# Tuning a nanobody against a D-alanyl carrier protein

Our target was the D-alanyl carrier protein of Dellaglioa algida, a small protein rich in acidic residues.

The target sequence: MNTKDKVLEILENTTDSAEVRNNLDINIFDEGLLDSMGSIQLILELQNELGIDIPISEFERSEWATPNLIIAKVESMI

The starting nanobody: QVQLAESGGGLVQAGGSLRLSCAASGRTDEIQVMGWFRQAPGKERDFVAGITVREGLTYYADSVKGRFTITRDNYKNTLYLQMDSLKPEDTAVYYCKGLLKDEETREFSKVWGQGTLVTVSS

Here is the predicted structure of the unmutated complex.
Amino acid sequence: MNTKDKVLEILENTTDSAEVRNNLDINIFDEGLLDSMGSIQLILELQNELGIDIPISEFERSEWATPNLIIAKVESMI
Amino acid sequence: QVQLAESGGGLVQAGGSLRLSCAASGRTDEIQVMGWFRQAPGKERDFVAGITVREGLTYYADSVKGRFTITRDNYKNTLYLQMDSLKPEDTAVYYCKGLLKDEETREFSKVWGQGTLVTVSS
Repeated sequence: MNTKDKVLEILENTTDSAEVRNNLDINIFDEGLLDSMGSIQLILELQNELGIDIPISEFERSEWATPNLIIAKVESMI
Repeated sequence: QVQLAESGGGLVQAGGSLRLSCAASGRTDEIQVMGWFRQAPGKERDFVAGITVREGLTYYADSVKGRFTITRDNYKNTLYLQMDSLKPEDTAVYYCKGLLKDEETREFSKVWGQGTLVTVSS
């Protein structure tokens, strides 16, 4: 499973929504798909599954707002 | 297994304060994040506040910032929510939630408490 597919799987599980696979530009915070605790879960799962280091204190919603942004961010870190 | 038990709910006048507790028991070393959620009558369950166990980083819903404080006693495995300047719109059942990581499988899972009712009268 490539990085994009792993990120989308984690996003679907964290948001409990298939919409993140159907619309890669959906804003997950504006649409209410993810709250602050869900954001922390997303970061922890990404670190756990992909071996990347995402300092939770440096998390900015604008940088992580869509599936496409998250995929690009994660890919820049591996 | 992890079990969560909330307490401290009750009836309070607007402007008053309450402190909620959530006692965690069982395999509490698996807990990564804890948080408070609330569900008002006829509404969806909404995030209130969260804390990361290892780093102690706190996060709040905008509606409670400056009024509510989340803390955790790692020794007692107890999560607290100090609620000050309470408003009638804070009336809800408050739930404790934990995010767990299984050390062997590395799978994440969620656990909920049973809830404690907070009623804020005008």

The site lay mostly on helices, running from the target's Asp35 to Asn48 and taking in Ile56 and Ser57. The nanobody met it with all three CDR loops and part of its framework. I number residues sequentially along each chain, without an antibody numbering scheme. Every structure and every effect on binding here was predicted by computer, and none was measured.

Each trial changed the nanobody and was compared with the best design so far.

## Leu57 to Ile

With Leu57 changed to Ile, binding would probably have stayed the same. In CDR2, leucine lay against the target's Ile56 and Ser57, while isoleucine kept only Ile56. That hydrophobic contact apparently sufficed, and the starting design stayed.

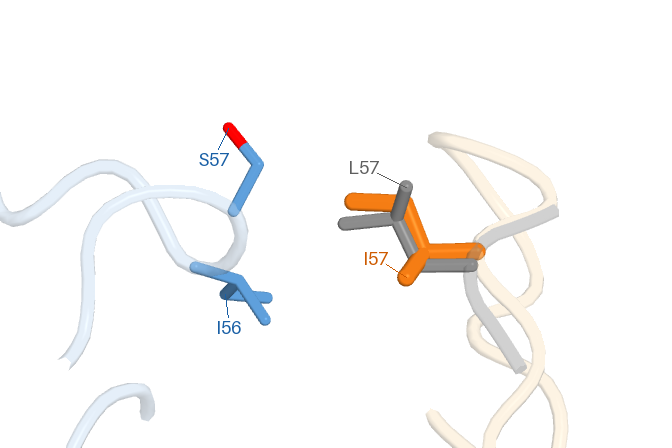
Leu57 to Ile beside the target's Ile56 and Ser57, with the old side chain gray, the new one orange and target residues blue. Dashes in these pictures mark polar contacts in a single prediction; the text counts only contacts that most of the models share.

## Gly98 to Met and Arg106 to Gly

Gly98 to Met with Arg106 to Gly, against the best design so far: predicted to be equivalent. Both sat in CDR3. Methionine, like glycine, only grazed the target's Met37. Arg106 had hydrogen-bonded to the target's Asn48, whereas glycine hardly reached it, so those bonds seemed dispensable. Neither substitution was kept.

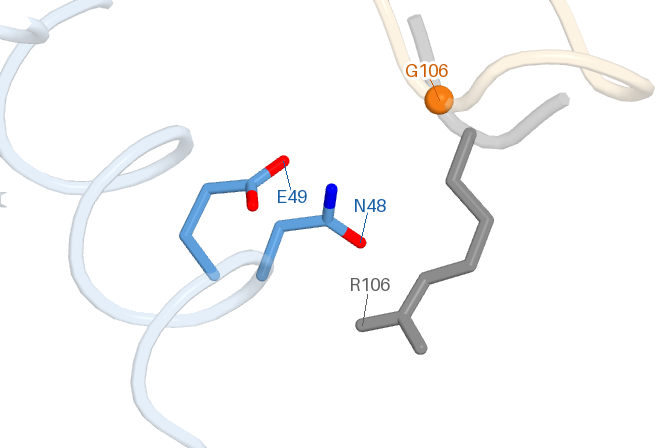
Arg106 to Gly near the target's Asn48 and Glu49.

## Lys110 to Gly

The Lys110 to Gly variant, modelled with the target, seemed no different as a binder. This CDR3 lysine had only brushed the target's Asn13, Thr14 and Gln41, so there was presumably little to lose. Glycine made no lasting contact, and the nanobody's Arg106 lost a hydrogen bond to Asn48. Lysine stayed.

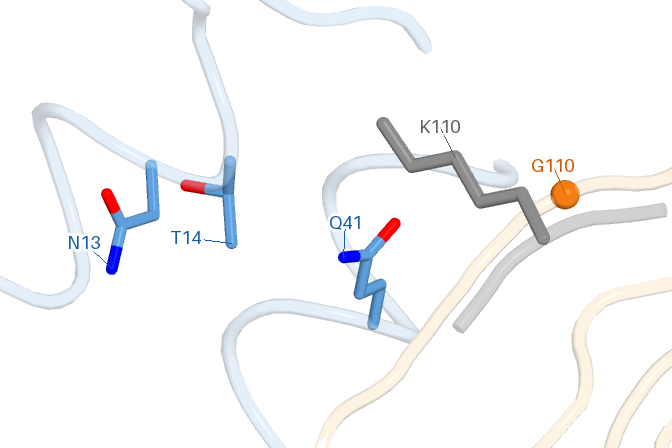
Lys110 to Gly near the target's Asn13, Thr14 and Gln41.

## Gly35 to Ser

My read on Gly35 to Ser was a probable loss in affinity. This CDR1 glycine sat just within reach of the target's Met37, and with serine the complex could not be placed reliably. Perhaps the missing side chain had left room for the methionine. Glycine stayed.

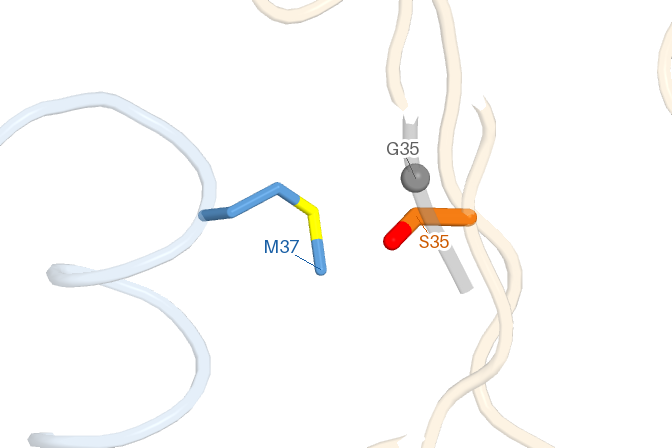
Gly35 to Ser beside the target's Met37.

## Gly35 to Asp

Changing Gly35 to Asp would probably have compromised binding. Again no dependable pose emerged, and glycine stayed. A charge would be poorly suited beside the target's hydrophobic Met37, but neutral serine had also fared badly, so crowding was the simpler inference.

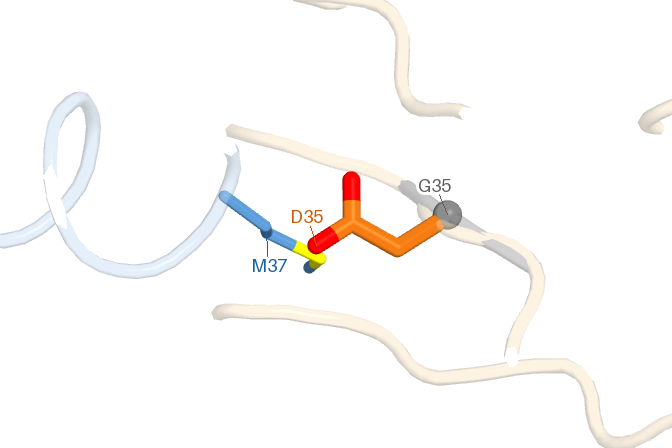
Gly35 to Asp, laid onto the earlier design's pose, beside the target's Met37.

## Gln32 to Phe and Tyr59 to Asn

Gln32 to Phe with Tyr59 to Asn was predicted to be weaker than the best design so far. Gln32, in CDR1, had skimmed the target's Leu44. Tyr59, in CDR2, had rested on the target's Ser36, Ile40 and Ile56 and hydrogen-bonded to the Ile56 backbone. The variant had no convincing pose and was dropped. Either substitution could have been responsible.

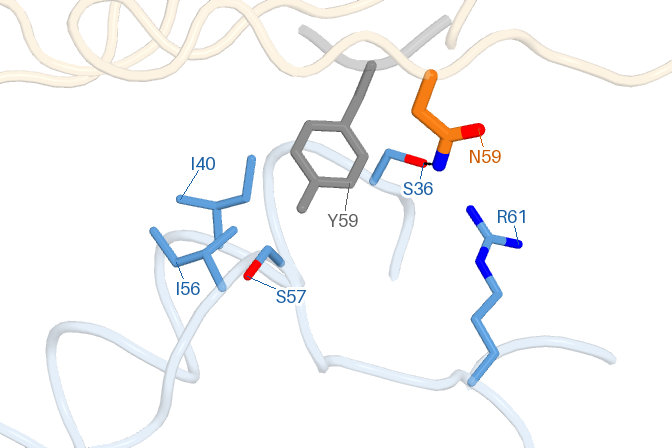
Tyr59 to Asn among the target's Ser36, Ile40, Ile56, Ser57 and Arg61.

## Tyr59 to Ser and Phe108 to Trp

In the modelled complex, Tyr59 to Ser with Phe108 to Trp seemed to bind about equally well. Serine kept only the contact with the target's Ile40. In CDR3, Phe108 had covered the target's Leu44, Glu45 and Asn48; tryptophan lay on Gln41 and Glu45, hydrogen-bonding to the latter.

Elsewhere, the nanobody's Lys101 traded its hydrogen bond to Asn48 for a salt bridge with Glu45, while Thr52 reached Leu44 and Leu99 reached Met37. Phe47 lost the target's Asp35, and Arg106 lost a bond to Asn48. Gains may have offset losses, and the pair was not kept.

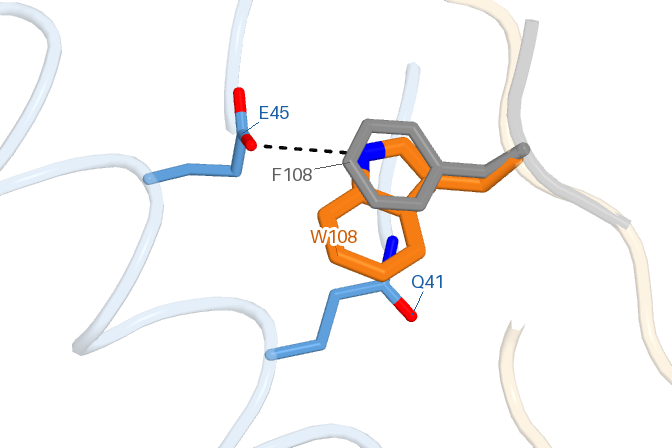
Phe108 to Trp by the target's Gln41 and Glu45, with the old binder laid onto the new pose.

## Val33 to Ala and Thr58 to Lys

I read Val33 to Ala with Thr58 to Lys as probably making no real difference to affinity. The CDR1 valine had pressed against the target's Met37 and Ile40, which the smaller alanine only brushed. Position 58, in CDR2, made no steady contact either way, and the nanobody's Tyr59 slipped off Ser36. Valine's bulk seemed inessential, but neither change was adopted.

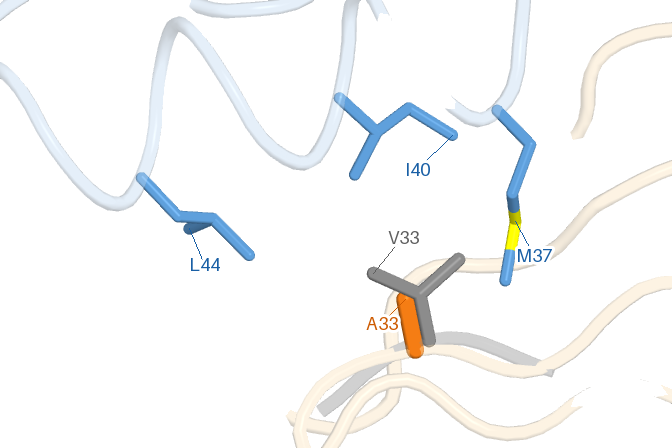
Val33 to Ala near the target's Met37, Ile40 and Leu44.

## Tyr59 to Gln

With Tyr59 changed to Gln, binding would probably have suffered. No reliable pose remained, suggesting that a flexible amide was a poor replacement for a ring against the target's Ile40 and Ile56. Serine had been tolerated here, though only alongside Trp108, which may have compensated. Tyrosine stayed.

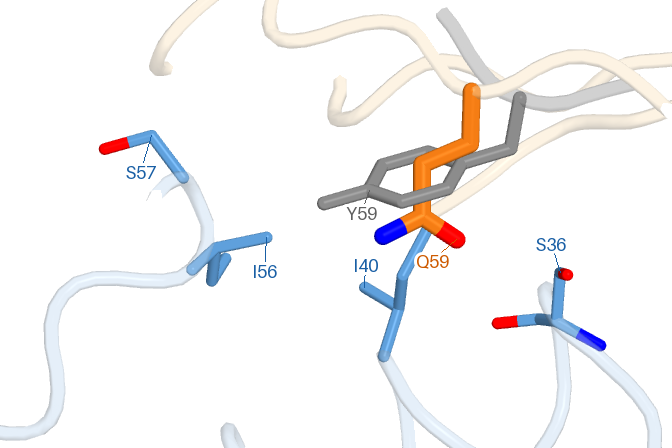
Tyr59 to Gln beside the target's Ser36, Ile40, Ile56 and Ser57.

## Lys101 to Phe and Lys110 to Arg

Lys101 to Phe with Lys110 to Arg, against the best design so far: computed to be equivalent. Phenylalanine replaced a hydrogen bond to the target's Asn48 with packing. Arginine turned a glancing contact into hydrogen bonds with the target's Gln41 and the backbone of Thr14. Exposed bonds compete with water, which may explain why the pair brought no gain. It was set aside.

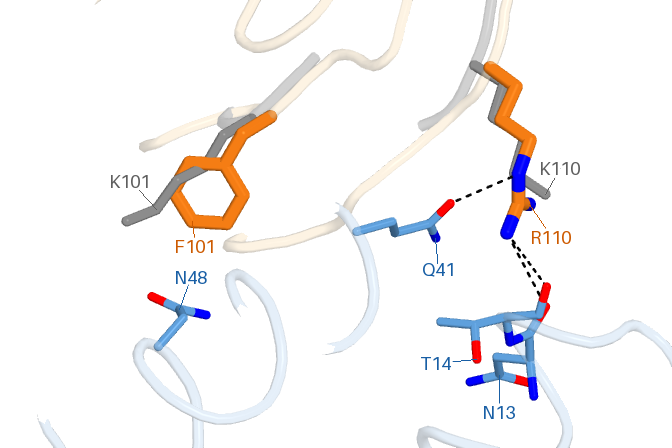
Lys110 to Arg and Lys101 to Phe, with the target's Asn13, Thr14, Gln41 and Asn48.

## Thr52 to Val and Gly56 to Arg

The variant with Thr52 to Val and Gly56 to Arg, as modelled, seemed a stronger binder. Both sat in CDR2. Threonine had contacted the target's Ile40; valine, with a methyl in place of the hydroxyl, reached both Ile40 and Ile56, a natural match for two isoleucines. Arginine, like glycine, made no steady contact, though its charge might have suited the acidic target. Their shares could not be separated, and both were carried forward.

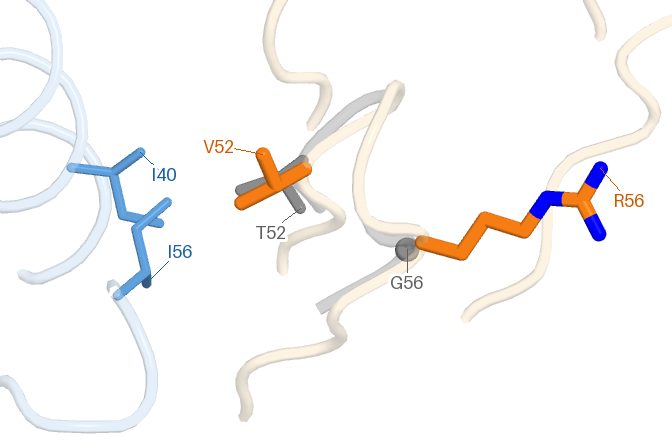
Thr52 to Val and Gly56 to Arg, with the target's Ile40 and Ile56.

## Gly98 to Tyr and Arg106 to Gln

My read on Gly98 to Tyr with Arg106 to Gln was probably no real change in affinity. Even tyrosine merely grazed the target's Met37. Glutamine gave up arginine's hydrogen bond to the target's Asn48, and the nanobody's Lys101 lost its own. Once more those bonds looked optional. Neither substitution was retained.

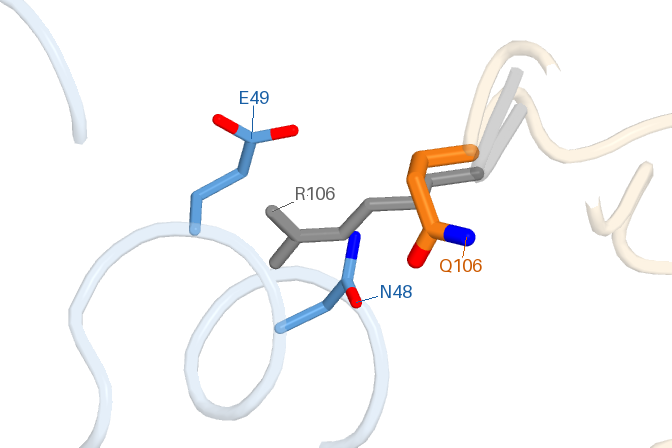
Arg106 to Gln near the target's Asn48 and Glu49.

## Leu99 to Pro and Phe108 to Glu

Changing Leu99 to Pro and Phe108 to Glu would probably have compromised binding severely. Leu99 had leaned on the target's Gln41, and Phe108 on Leu44, Glu45 and Asn48; the variant had no trustworthy pose. Proline could have distorted CDR3, and glutamate could have been repelled by Glu45, but neither was tested alone. Both were discarded.

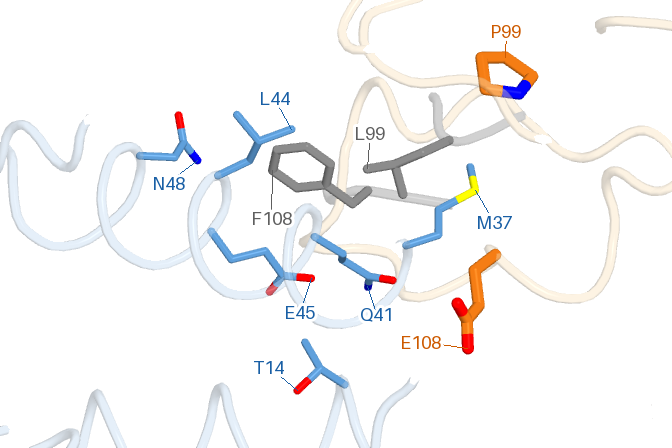
Phe108 to Glu and Leu99 to Pro, laid onto the earlier design's pose, with the target's Met37, Gln41, Leu44, Glu45 and Asn48.

## Phe108 to Val

Phe108 to Val was predicted to be on a par with the best design so far. The pose shifted, however. Valine left the target's Leu44 and Asn48, lay against Asn13, Thr14, Gln41 and Glu45, and hydrogen-bonded to Asn13 through its backbone.

The nanobody's Gln32 gained a hydrogen bond to Gln41, Lys97 a salt bridge with Asp35, and Leu99 a contact with Met37. Meanwhile Val52 lost Ile40, and Lys101 and Arg106 let go of Asn48. A ring thus seemed unnecessary if the interface could rearrange, but phenylalanine stayed.

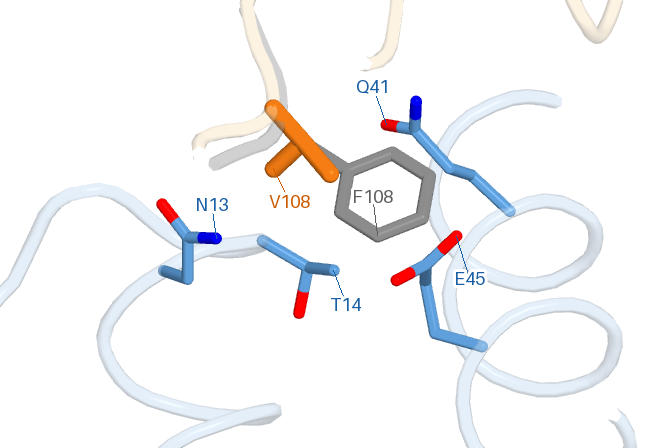
Phe108 to Val by the target's Asn13, Thr14, Gln41 and Glu45, with the old binder laid onto the new pose.

## Gln32 to Tyr

The modelled Gln32 to Tyr variant seemed a weaker binder. It had no settled pose, and glutamine's faint contact with the target's Leu44 did not explain why. Together with the earlier variant containing Phe32, it suggested that an aromatic ring fitted poorly here. Glutamine stayed.

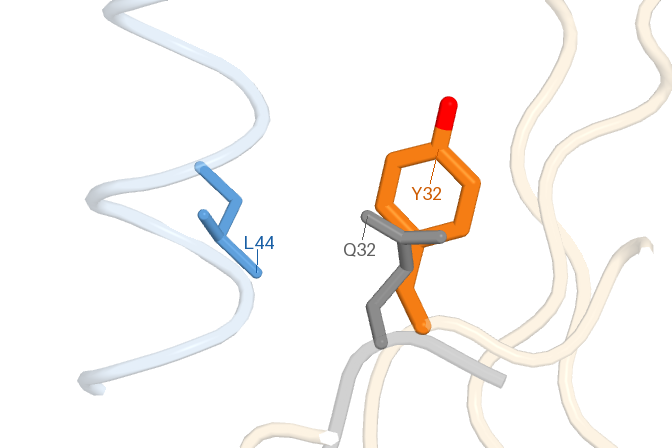
Gln32 to Tyr near the target's Leu44.

## Lys110 to Tyr

I read Lys110 to Tyr as a probable gain in affinity. Lysine had barely reached the target's Thr14 and Gln41. Tyrosine settled against Met37 and Gln41 and hydrogen-bonded to Gln41. The variant containing Arg110 had made a bond to Gln41 without benefit, so I suspected the ring's packing was the useful addition. Tyr110 was carried forward.

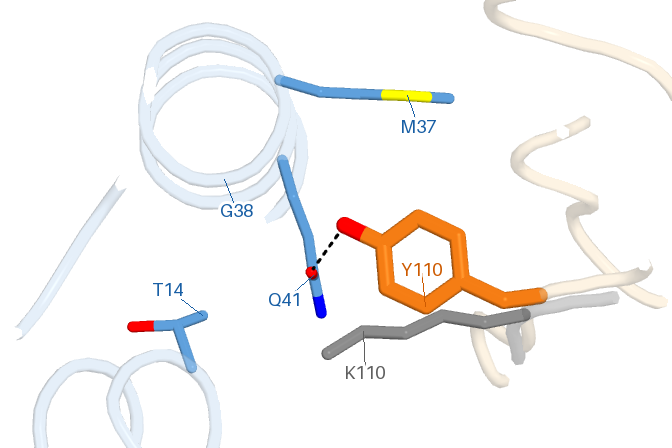
Lys110 to Tyr among the target's Thr14, Met37, Gly38 and Gln41.

## Val33 to Ala and Leu57 to Phe

With Val33 changed to Ala and Leu57 to Phe, binding would probably have improved. Alanine loosened valine's contact with the target's Met37 and just reached Ile40. Leucine by now touched only the target's Ile56, whereas phenylalanine spanned Ile56 and Ser57. The nanobody's Glu55 also came to rest on Ile56, while Tyr59 lost Met37. The broader ring was a plausible contributor, but neither substitution was isolated. Both were kept.

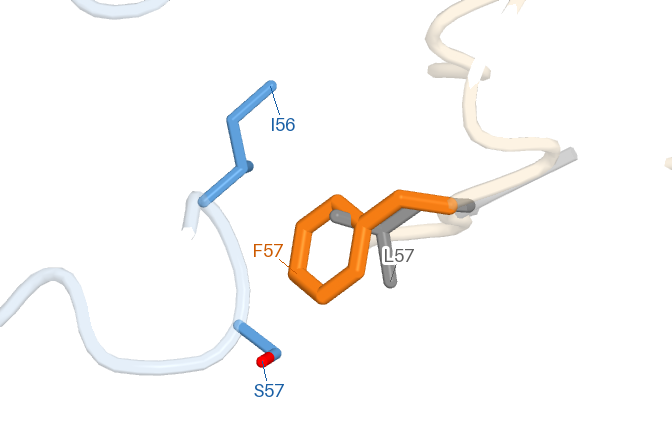
Leu57 to Phe against the target's Ile56 and Ser57.

## Glu107 to Lys

Glu107 to Lys, against the best design so far: predicted to be stronger. Neither residue at this CDR3 position made steady contact with the target, so contacts did not explain the result. Reversing the charge may have eased long-range repulsion from the acidic target. Lysine was kept.

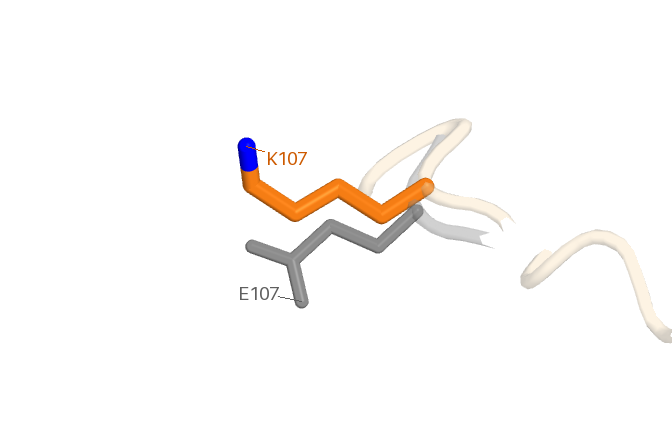
Glu107 to Lys, with no target residue close enough to be drawn.

## The resulting design and its lessons

The best design overall carried Val33 to Ala, Thr52 to Val, Gly56 to Arg, Leu57 to Phe, Glu107 to Lys and Lys110 to Tyr. It was predicted to bind far better than the start, although its modelled interface was only moderately certain.

Its sequence: QVQLAESGGGLVQAGGSLRLSCAASGRTDEIQAMGWFRQAPGKERDFVAGIVVRERFTYYADSVKGRFTITRDNYKNTLYLQMDSLKPEDTAVYYCKGLLKDEETRKFSYVWGQGTLVTVSS

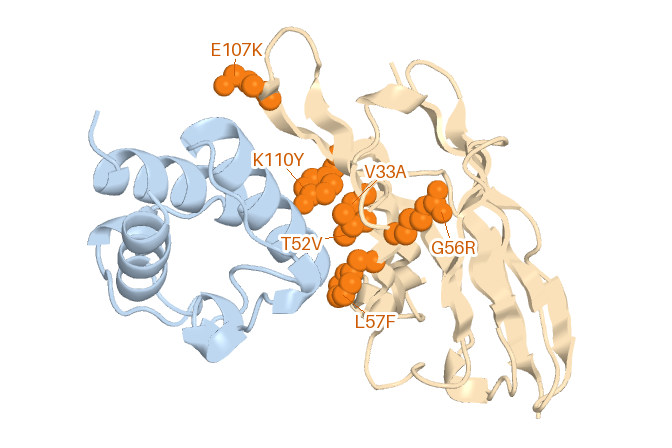
The whole final complex, with the target pale blue, the binder pale orange and side chains that differ from the start as orange spheres.

So what did this target want? The predictions favored hydrophobic and aromatic cover across the site. The target's Met37 was surrounded by the nanobody's Phe37, Lys97 and Tyr110, with Phe47 on neighboring Ser36. In CDR2, the small nonpolar Val52 and the aromatic Phe57 and Tyr59 together covered the target's Ile40 and Ile56. In CDR3, Leu99 and Tyr110 lay on Gln41, with the tyrosine also forming a hydrogen bond. Phe108 covered Leu44, Glu45 and Asn48, and other hydrophobic residues were tolerated there with some rearrangement.

The predictions also favored lysine over glutamate at nanobody position 107, perhaps for its charge, while hydrogen bonds to the target's Asn48 seemed expendable. They argued against replacing the nanobody's Gly35 even with serine, against an aromatic ring at 32 or an amide at 59, and most strongly against combining proline at 99 with glutamate at 108.